# Designing a minibinder for beta-hydroxyacyl-ACP dehydratase

The target is beta-hydroxyacyl-ACP dehydratase from Pseudoalteromonas.

Target sequence: MNKKNKADLSELLDIQDPFLMIDAYELIEAGQSAIGVKHLDAQDWFFQCHLPKSGVMPGTMQIEGMLQTLVLLIYDSFPHGENRALVNEIKVKLLSTITVKSSTEIKYEARIISMRRGICKGEVKGFREGELICSGEFTYVSPHLMATPKLT

Starting binder sequence: QDLLSIHIEYDLDDLRPDDDDDDDDDDEVTVEITFDDDGTVHVSARHGDDRLEAEFQVDRDPDDPADYFRALLRIWFYIDLFLQLARERRRH

Computed backbone of the complex, before any changes:
């Protein structure tokens, strides 16, 4: 339905653990908005190999969580064609250091800003207990929304 | 040819216990990352007048997710190193 569990996400994204950076997803409004959730656990792989004494979540993993949330929103909003999106521009602000001690989850709120001719601009905001911790603007190029290229 | 460009802004002021009325614009770290179609990754980070620039190749098999994993870890290493250096300067 509008909610997807981790097995659903792996299939739709064509991404396997340990690179899944959201654990749950909910479509709020097709063509407009969705939510992704990452539950933080001390056993997450990035806590084991990145700064393991301090337990800091890498900023690139927050970016990946935002991307995975937005891609699913794009797929739910435009289901005709291949479910594949190619990101070509990412602009992100990382506002807070995230540790397993400081948060038990991150909530990514994704929305579509515009969609024209196979180019989608989206925004994702990440929250910890209602506090904005990261935000990003993303430009996607999706083959299923683009005109077929002519081959010569 | 850039397949992907990433711009990241880190606000170091959120990491301070004391948020004074300091007009120091040097508390921001910016990072630019580009992925070229030949497998070259360019990383450029800046804090005030300090810069870190790095370039490396990723051996890419588009069907092997481990190559993306290794690229992300190397990118994170450069970003984290630069953030540590920026924090050290603020403590002095």
């Amino acid at each position: 339905m509008n909610k997807k569990n981790k097995a659903d996400l792996s299939e739709l994204l064509d991404i396997q653990d340990p690179f899944l950076m959201i654990d749950a997803y909910e479509l709020i409004e097709a063509g407009q908005s969705a939510i992704g959730v990452k539950h933080l656990d001390a056993q997450d792989w990035f806590f084991q190999c990145h700064l393991p004494k301090s337990g800091v979540m890498p900023g690139t993993m927050q970016i990946e969580g935002m991307l995975q949330t937005l891609v699913l929103l794009i797929y739910d909003s435009f289901p005709h064609g291949e479910n594949r999106a190619l990101v070509n521009e990412i602009k992100v602000k990382l506002l807070s250091t995230i540790t397993v001690k400081s948060s038990t989850e991150i909530k990514y709120e994704a929305r579509i800003i515009s969609m024209r001719r196979g180019i989608c601009k989206g925004e994702v905001k990440g929250f910890r207990e209602g506090e904005l911790i990261c935000s990003g603007e993303f430009t996607y190029v999706s083959p299923h929304l683009m005109a077929t290229p002519k081959l010569t | 040819q850039d397949l992907l460009s990433i711009h990241i802004e880190y606000d170091l002021d959120d990491l301070r216990p004391d948020d004074d009325d300091d007009d120091d614009d040097d508390d921001e770290v910016t990072v630019e990352i580009t992925f070229d179609d030949d497998g070259t990754v360019h990383v450029s980070a800046r804090h005030g007048d300090d810069r870190l620039e790095a370039e490396f190749q990723v051996d890419r098999d588009p069907d092997d997710p481990a190559d993306y994993f290794r690229a992300l870890l190397r990118i994170w290493f450069y970003i984290d190193l630069f953030l540590q250096l920026a924090r050290e300067r603020r403590r002095h």

All structures and all gains or losses in binding described here are computed, and none has been checked by measurement.

## The first strand and its surroundings

What does I8->R do in the binder's first strand?

Prediction: Binding stays about level, and the starting design remains the best so far. I8 rests against the target's I63 and L94, a hydrophobic spot that would seem a poor home for a charge. The arginine design has no reliable pose, so the contacts cannot explain the lack of a penalty.

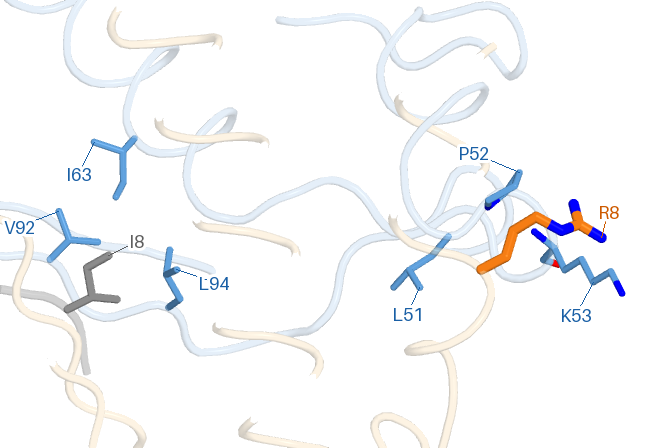
I8->R laid onto the earlier pose near target I63, V92 and L94, with the old side chain gray, the new one orange and target residues blue. Throughout, dashed lines are the polar contacts of just the one model drawn; some don't hold up in repeat predictions, and the text doesn't count them.

How does the binder fare with E9->K + D80->Y?

Prediction: It comes out behind, and both changes are dropped. Binder E9 makes backbone hydrogen bonds with target V92 and L94 and lies against K93, while D80, in the helix, touches target L51. A lysine beside K93 could be repelled, but the new pose is uncertain and either change may be responsible.

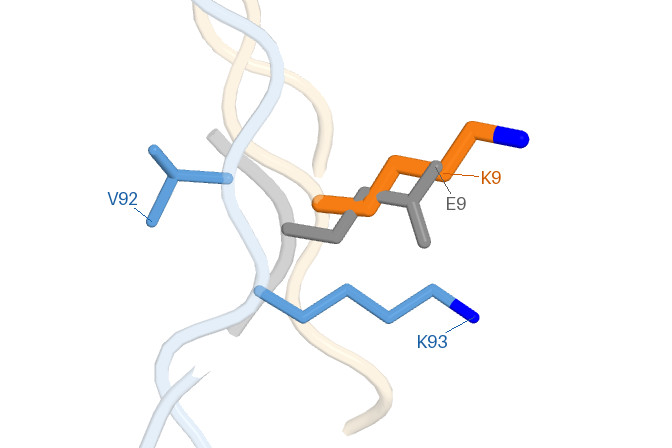
E9->K beside target V92 and K93.

What if E9->K is paired differently, as L4->M + E9->K?

Prediction: This pair is also expected to weaken binding and is set aside. Binder L4 fits against target V87, N88 and I90, where the more flexible methionine may sit less snugly. No dependable pose emerges. E9->K is common to both losses, which casts suspicion on it without isolating it.

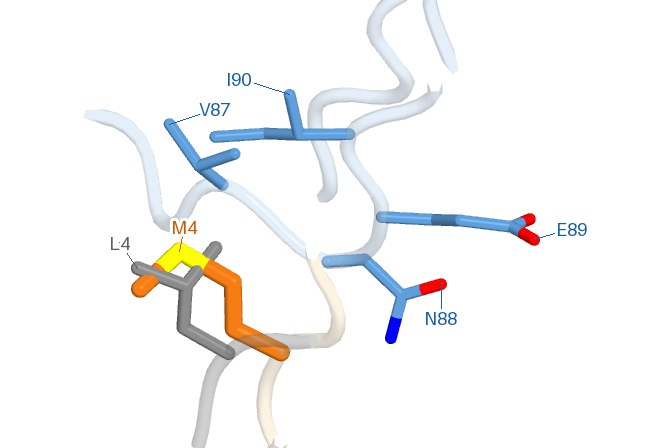
L4->M near target V87, N88, E89 and I90.

What comes of L4->F + I6->V, which keeps the strand hydrophobic?

Prediction: The design falls behind the starting binder, which is retained. Binder L4 and I6 both lean on target I90, and the changes make one bulkier and the other shorter. Shape may matter here as well as hydrophobicity, though the model cannot place this design with confidence.

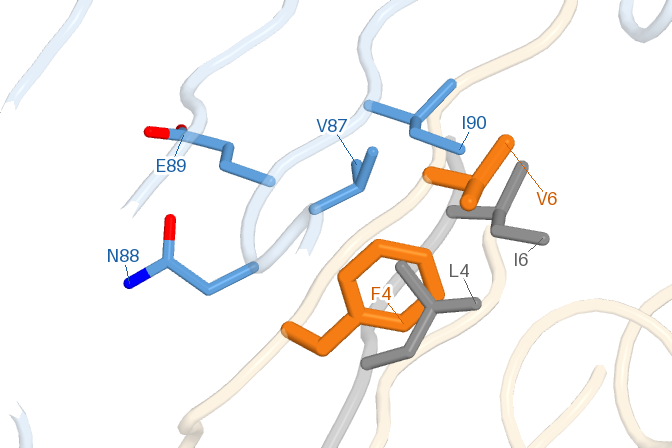
L4->F + I6->V alongside target V87, N88, E89 and I90.

Away from the strand, what is the effect of L15->Y + A66->E?

Prediction: The pair comes out ahead and becomes the best design so far. Binder loop position 15 only grazes target T97, as leucine or as tyrosine, and helix position 66 has no lasting target contact in either form. Elsewhere, binder D80 gains contact with target H50. These small differences do not really explain the gain.

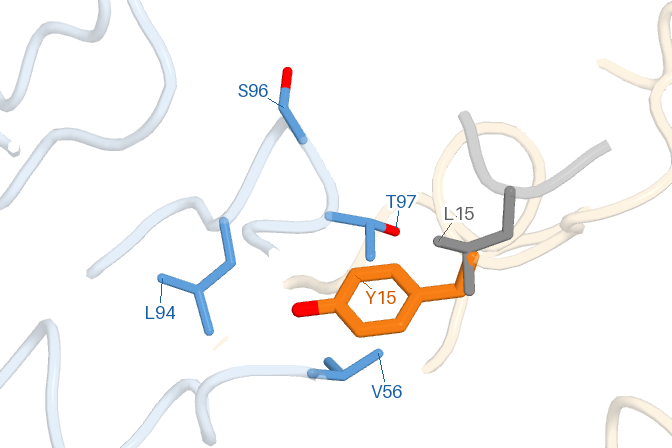
L15->Y near target L94, S96 and T97, with the old binder laid onto the new pose.

How does the start of the strand respond to L3->A + L4->E?

Prediction: Binding weakens sharply in the model, and neither change is kept. Binder L3 only brushes target V87 and N88, whereas L4 is seated against both and against I90. Putting a charge into that largely hydrophobic patch is the likelier cause, although the changes come together and the resulting pose is unreliable.

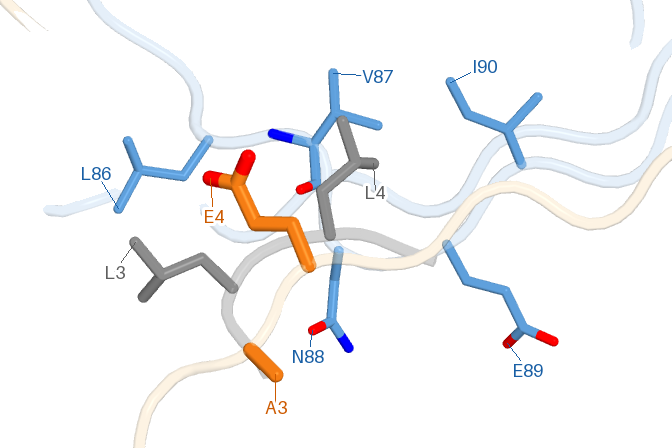
L3->A + L4->E near target L86, V87, N88, E89 and I90.

## The helix face and the strand pairing

What happens with two glutamines in the binder, D63->Q + W76->Q?

Prediction: They are predicted to strengthen binding, and both are carried forward. W76 lies against target W45, H50 and P58 and hydrogen-bonds to H50. Q76 gives up W45 and that bond but still touches H50 and P58, and it hydrogen-bonds to both the backbone and side chain of target T60. A small amide, able to donate and accept hydrogen bonds, plausibly suits this polar spot.

Binder loop position 63 goes from no stable contact to skimming target L86. Binder D14 also gains a hydrogen bond to target T97, and binder Y68 and F69 meet target E64, so the credit cannot go to one change.

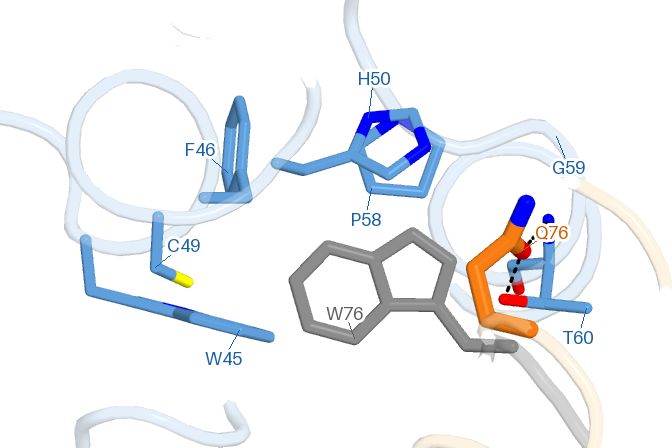
W76->Q among target W45, H50, P58, G59 and T60.

What do two aspartates, H7->D + E9->D, do in the binder strand?

Prediction: They make little difference and are not adopted. Both positions keep their backbone hydrogen bonds, 7 with target I90 and V92 and 9 with target V92 and L94, and they still touch K91 and K93 respectively. Main-chain pairing needs no particular side chain, which may explain the tolerance. Binder F69 meanwhile trades target E64 for W45.

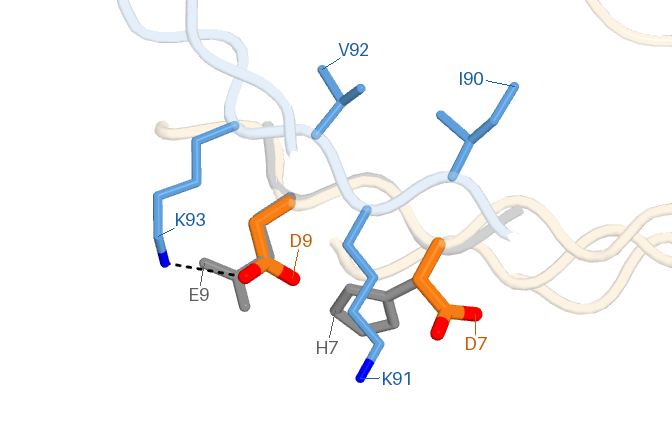
H7->D + E9->D opposite target I90, K91, V92 and K93.

Where does F69->Q, in the binder helix, leave the design?

Prediction: It comes out behind, so F69 stays. The phenylalanine contacts target F19 and E64. Glutamine keeps both and adds a hydrogen bond to E64, while binder Y15 settles against target T97. The contacts do not account for the loss, though in this setting one hydrogen bond may not repay the removal of an aromatic ring.

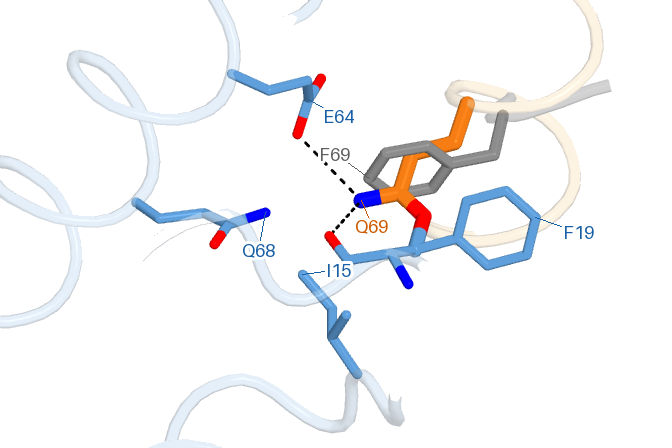
F69->Q near target I15, F19, E64 and Q68.

What follows from Y68->R + L73->M in the same helix?

Prediction: The pair moves ahead and gives a new best design so far. Binder Y68 touches and hydrogen-bonds to target E64, whereas R68 forms a salt bridge with it and lies against target L67. M73 keeps leucine's contact with target W45 and also reaches M61. Charge pairing and wider hydrophobic contact could both help.

Binder Q63 now rests on target L86 and V87 and hydrogen-bonds to the V87 backbone, while binder F69 and L72 lose touch with E64.

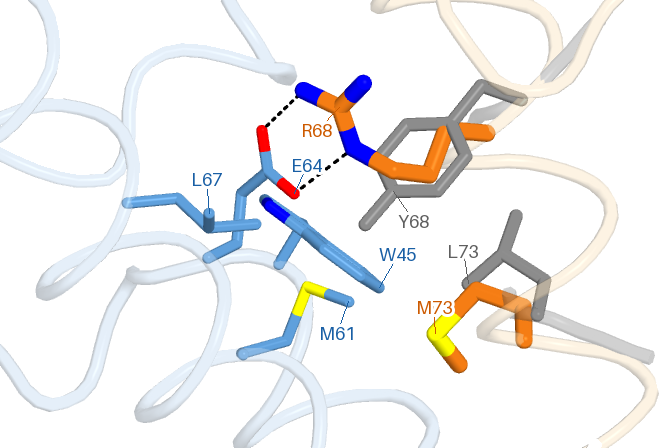
Y68->R + L73->M with target W45, M61, E64 and L67.

## The binder's ends and the middle of the helix

Does D2->E + L3->Q at the binder's N-terminus matter?

Prediction: Computed binding hardly moves, and the changes are left out. Position 2 makes no consistent target contact with either acid, and position 3 only skims target V87 and N88 before and after. This tolerance suggests that L4->E was the main trouble in L3->A + L4->E.

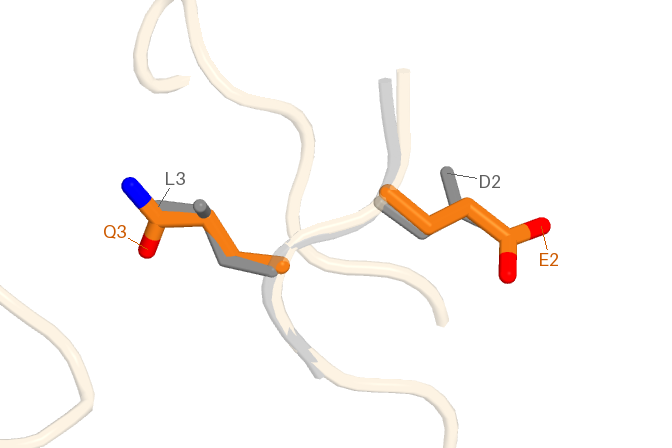
D2->E + L3->Q, with no target residue close enough to draw.

What about R87->L, toward the far end of the binder helix?

Prediction: The design is roughly level with the best so far, which stands. Neither side chain engages the target steadily, so the added hydrophobicity has no evident partner. Binder D80 picks up contact with target L51, to no clear benefit.

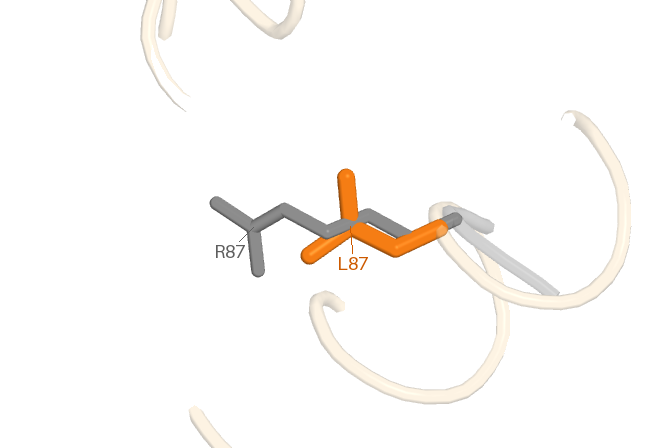
R87->L, with no target residue near enough to be shown.

How does F69->Q fare now that the binder carries R68 and M73?

Prediction: This time it is predicted to strengthen binding, and it is kept. F69 here contacts target F19, W45 and M61. Q69 lets go of W45, holds F19 and M61, and hydrogen-bonds to both E64 and the F19 backbone. Binder M73 also extends to target P58.

The earlier Q69 design lacked that backbone bond and the M61 contact. Since the two differ only by Y68->R + L73->M, those neighbours may let the amide satisfy more of its polar groups.

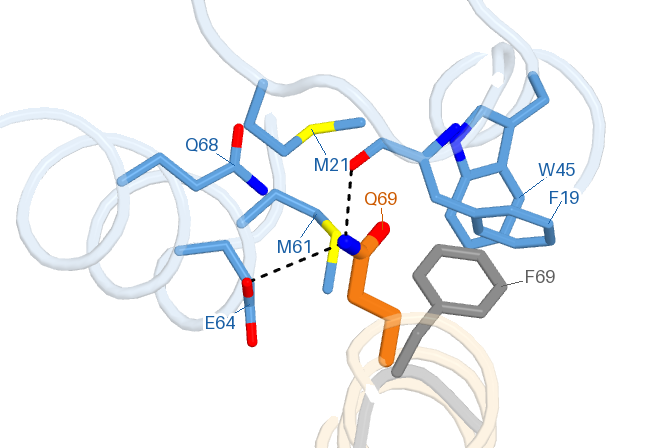
F69->Q among target F19, M21, W45, M61, E64 and Q68.

What is the result of E66->I + Q76->H in the binder helix?

Prediction: The design drops behind, and both changes are discarded. Position 66 now lies against target F19, as either glutamate or isoleucine. Q76 touches target H50 and P58 and hydrogen-bonds to the G59 and T60 backbone and the T60 side chain. H76 retains only the P58 contact. Losing that network is the likely cost, perhaps because a rigid ring cannot follow the amide's geometry, though E66->I may contribute.

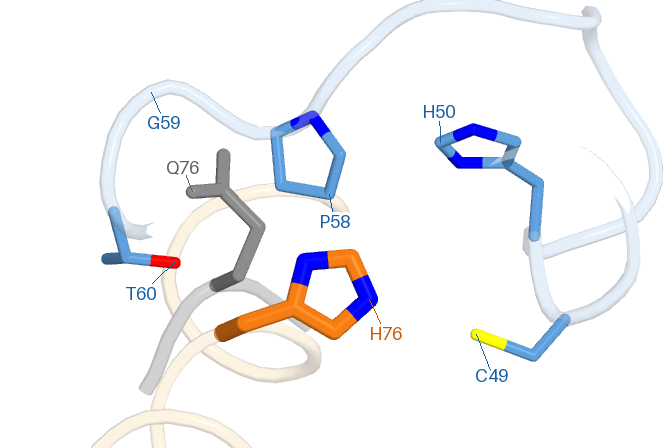
Q76->H near target C49, H50, P58, G59 and T60.

## Along the edges of the interface

What does the binder make of D14->Q + T30->N?

Prediction: There is no appreciable shift, so neither change is taken up. Loop position 14 only grazes target L95, S96 and T97 with either side chain. Position 30, in the binder's second strand, has no persistent target contact. Both swaps probably lie too far out to count.

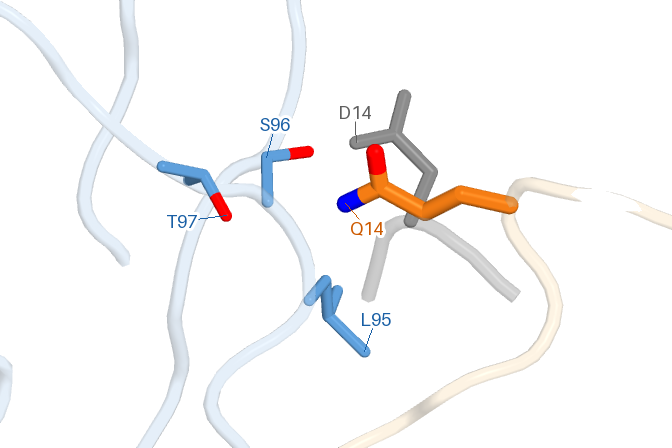
D14->Q near target L95, S96 and T97.

What does H7->E do on its own in the binder strand?

Prediction: It leaves binding about where it was, and H7 stays. Glutamate preserves the backbone hydrogen bonds to target I90 and V92 and the contact with K91. An acid might be expected to attract that lysine, but as with aspartate, no salt bridge appears.

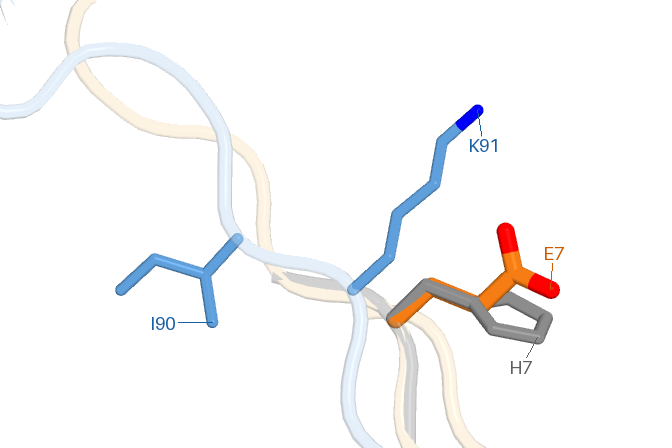
H7->E beside target I90 and K91.

And P65->A, at the start of the binder helix?

Prediction: The two designs come out about even, and P65 is retained. Proline and alanine both touch target I15, suggesting that either small nonpolar side chain serves.

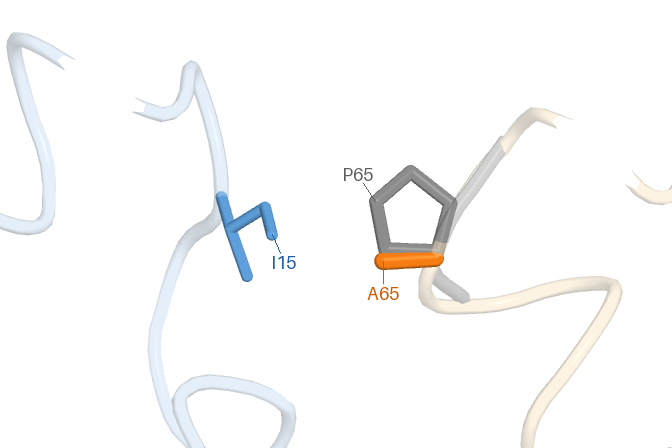
P65->A next to target I15.

## What the target wants from a binder

The best design overall carries L15->Y + D63->Q + A66->E + Y68->R + F69->Q + L73->M + W76->Q. It comes out far ahead of the start in the prediction, and its interface is modelled with confidence.

Its sequence: QDLLSIHIEYDLDDYRPDDDDDDDDDDEVTVEITFDDDGTVHVSARHGDDRLEAEFQVDRDPQDPEDRQRALMRIQFYIDLFLQLARERRRH

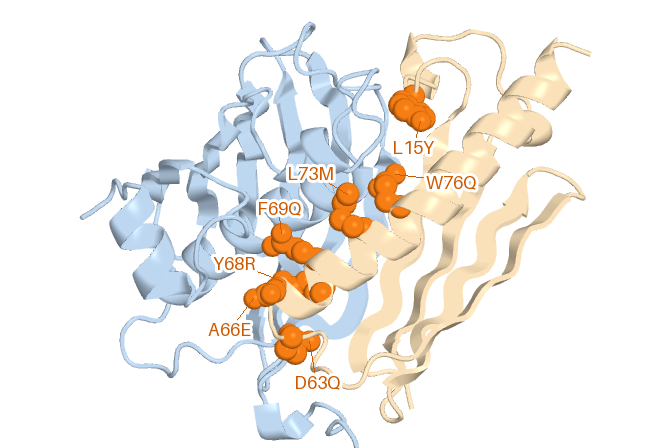
The whole final complex, with the target pale blue, the binder pale orange and side chains that differ from the start as orange spheres.

The predictions favor a binder strand whose backbone, at positions 5, 7 and 9, pairs with target N88, I90, V92 and L94. Leucine at binder position 4 and isoleucine at 6 suit the patch around target I90, while I8 and Y10 cover target L94, although arginine at 8 shows no clear penalty. Positions 7 and 9 accept acids. In the binder loops, Y15 lies on target L95, S96 and T97, and Q63 meets target L86 and V87.

On the binder helix, they favor well-placed polar groups around hydrophobic contacts. R68 pairs with target E64, Q69 bonds to E64 and the F19 backbone, and Q76 bonds to G59 and T60. Between them, binder L72 and M73 cover target M61, with M73 also reaching W45, H50 and P58. Glutamine at 69 is favored only once R68 and M73 are present.

The predictions argue against replacing binder L4, above all with an acid, and against lysine at 9 or histidine at 76, though each was tried only alongside another change. The swaps at binder positions 2, 3, 14, 30, 65 and 87 offer no predicted gain.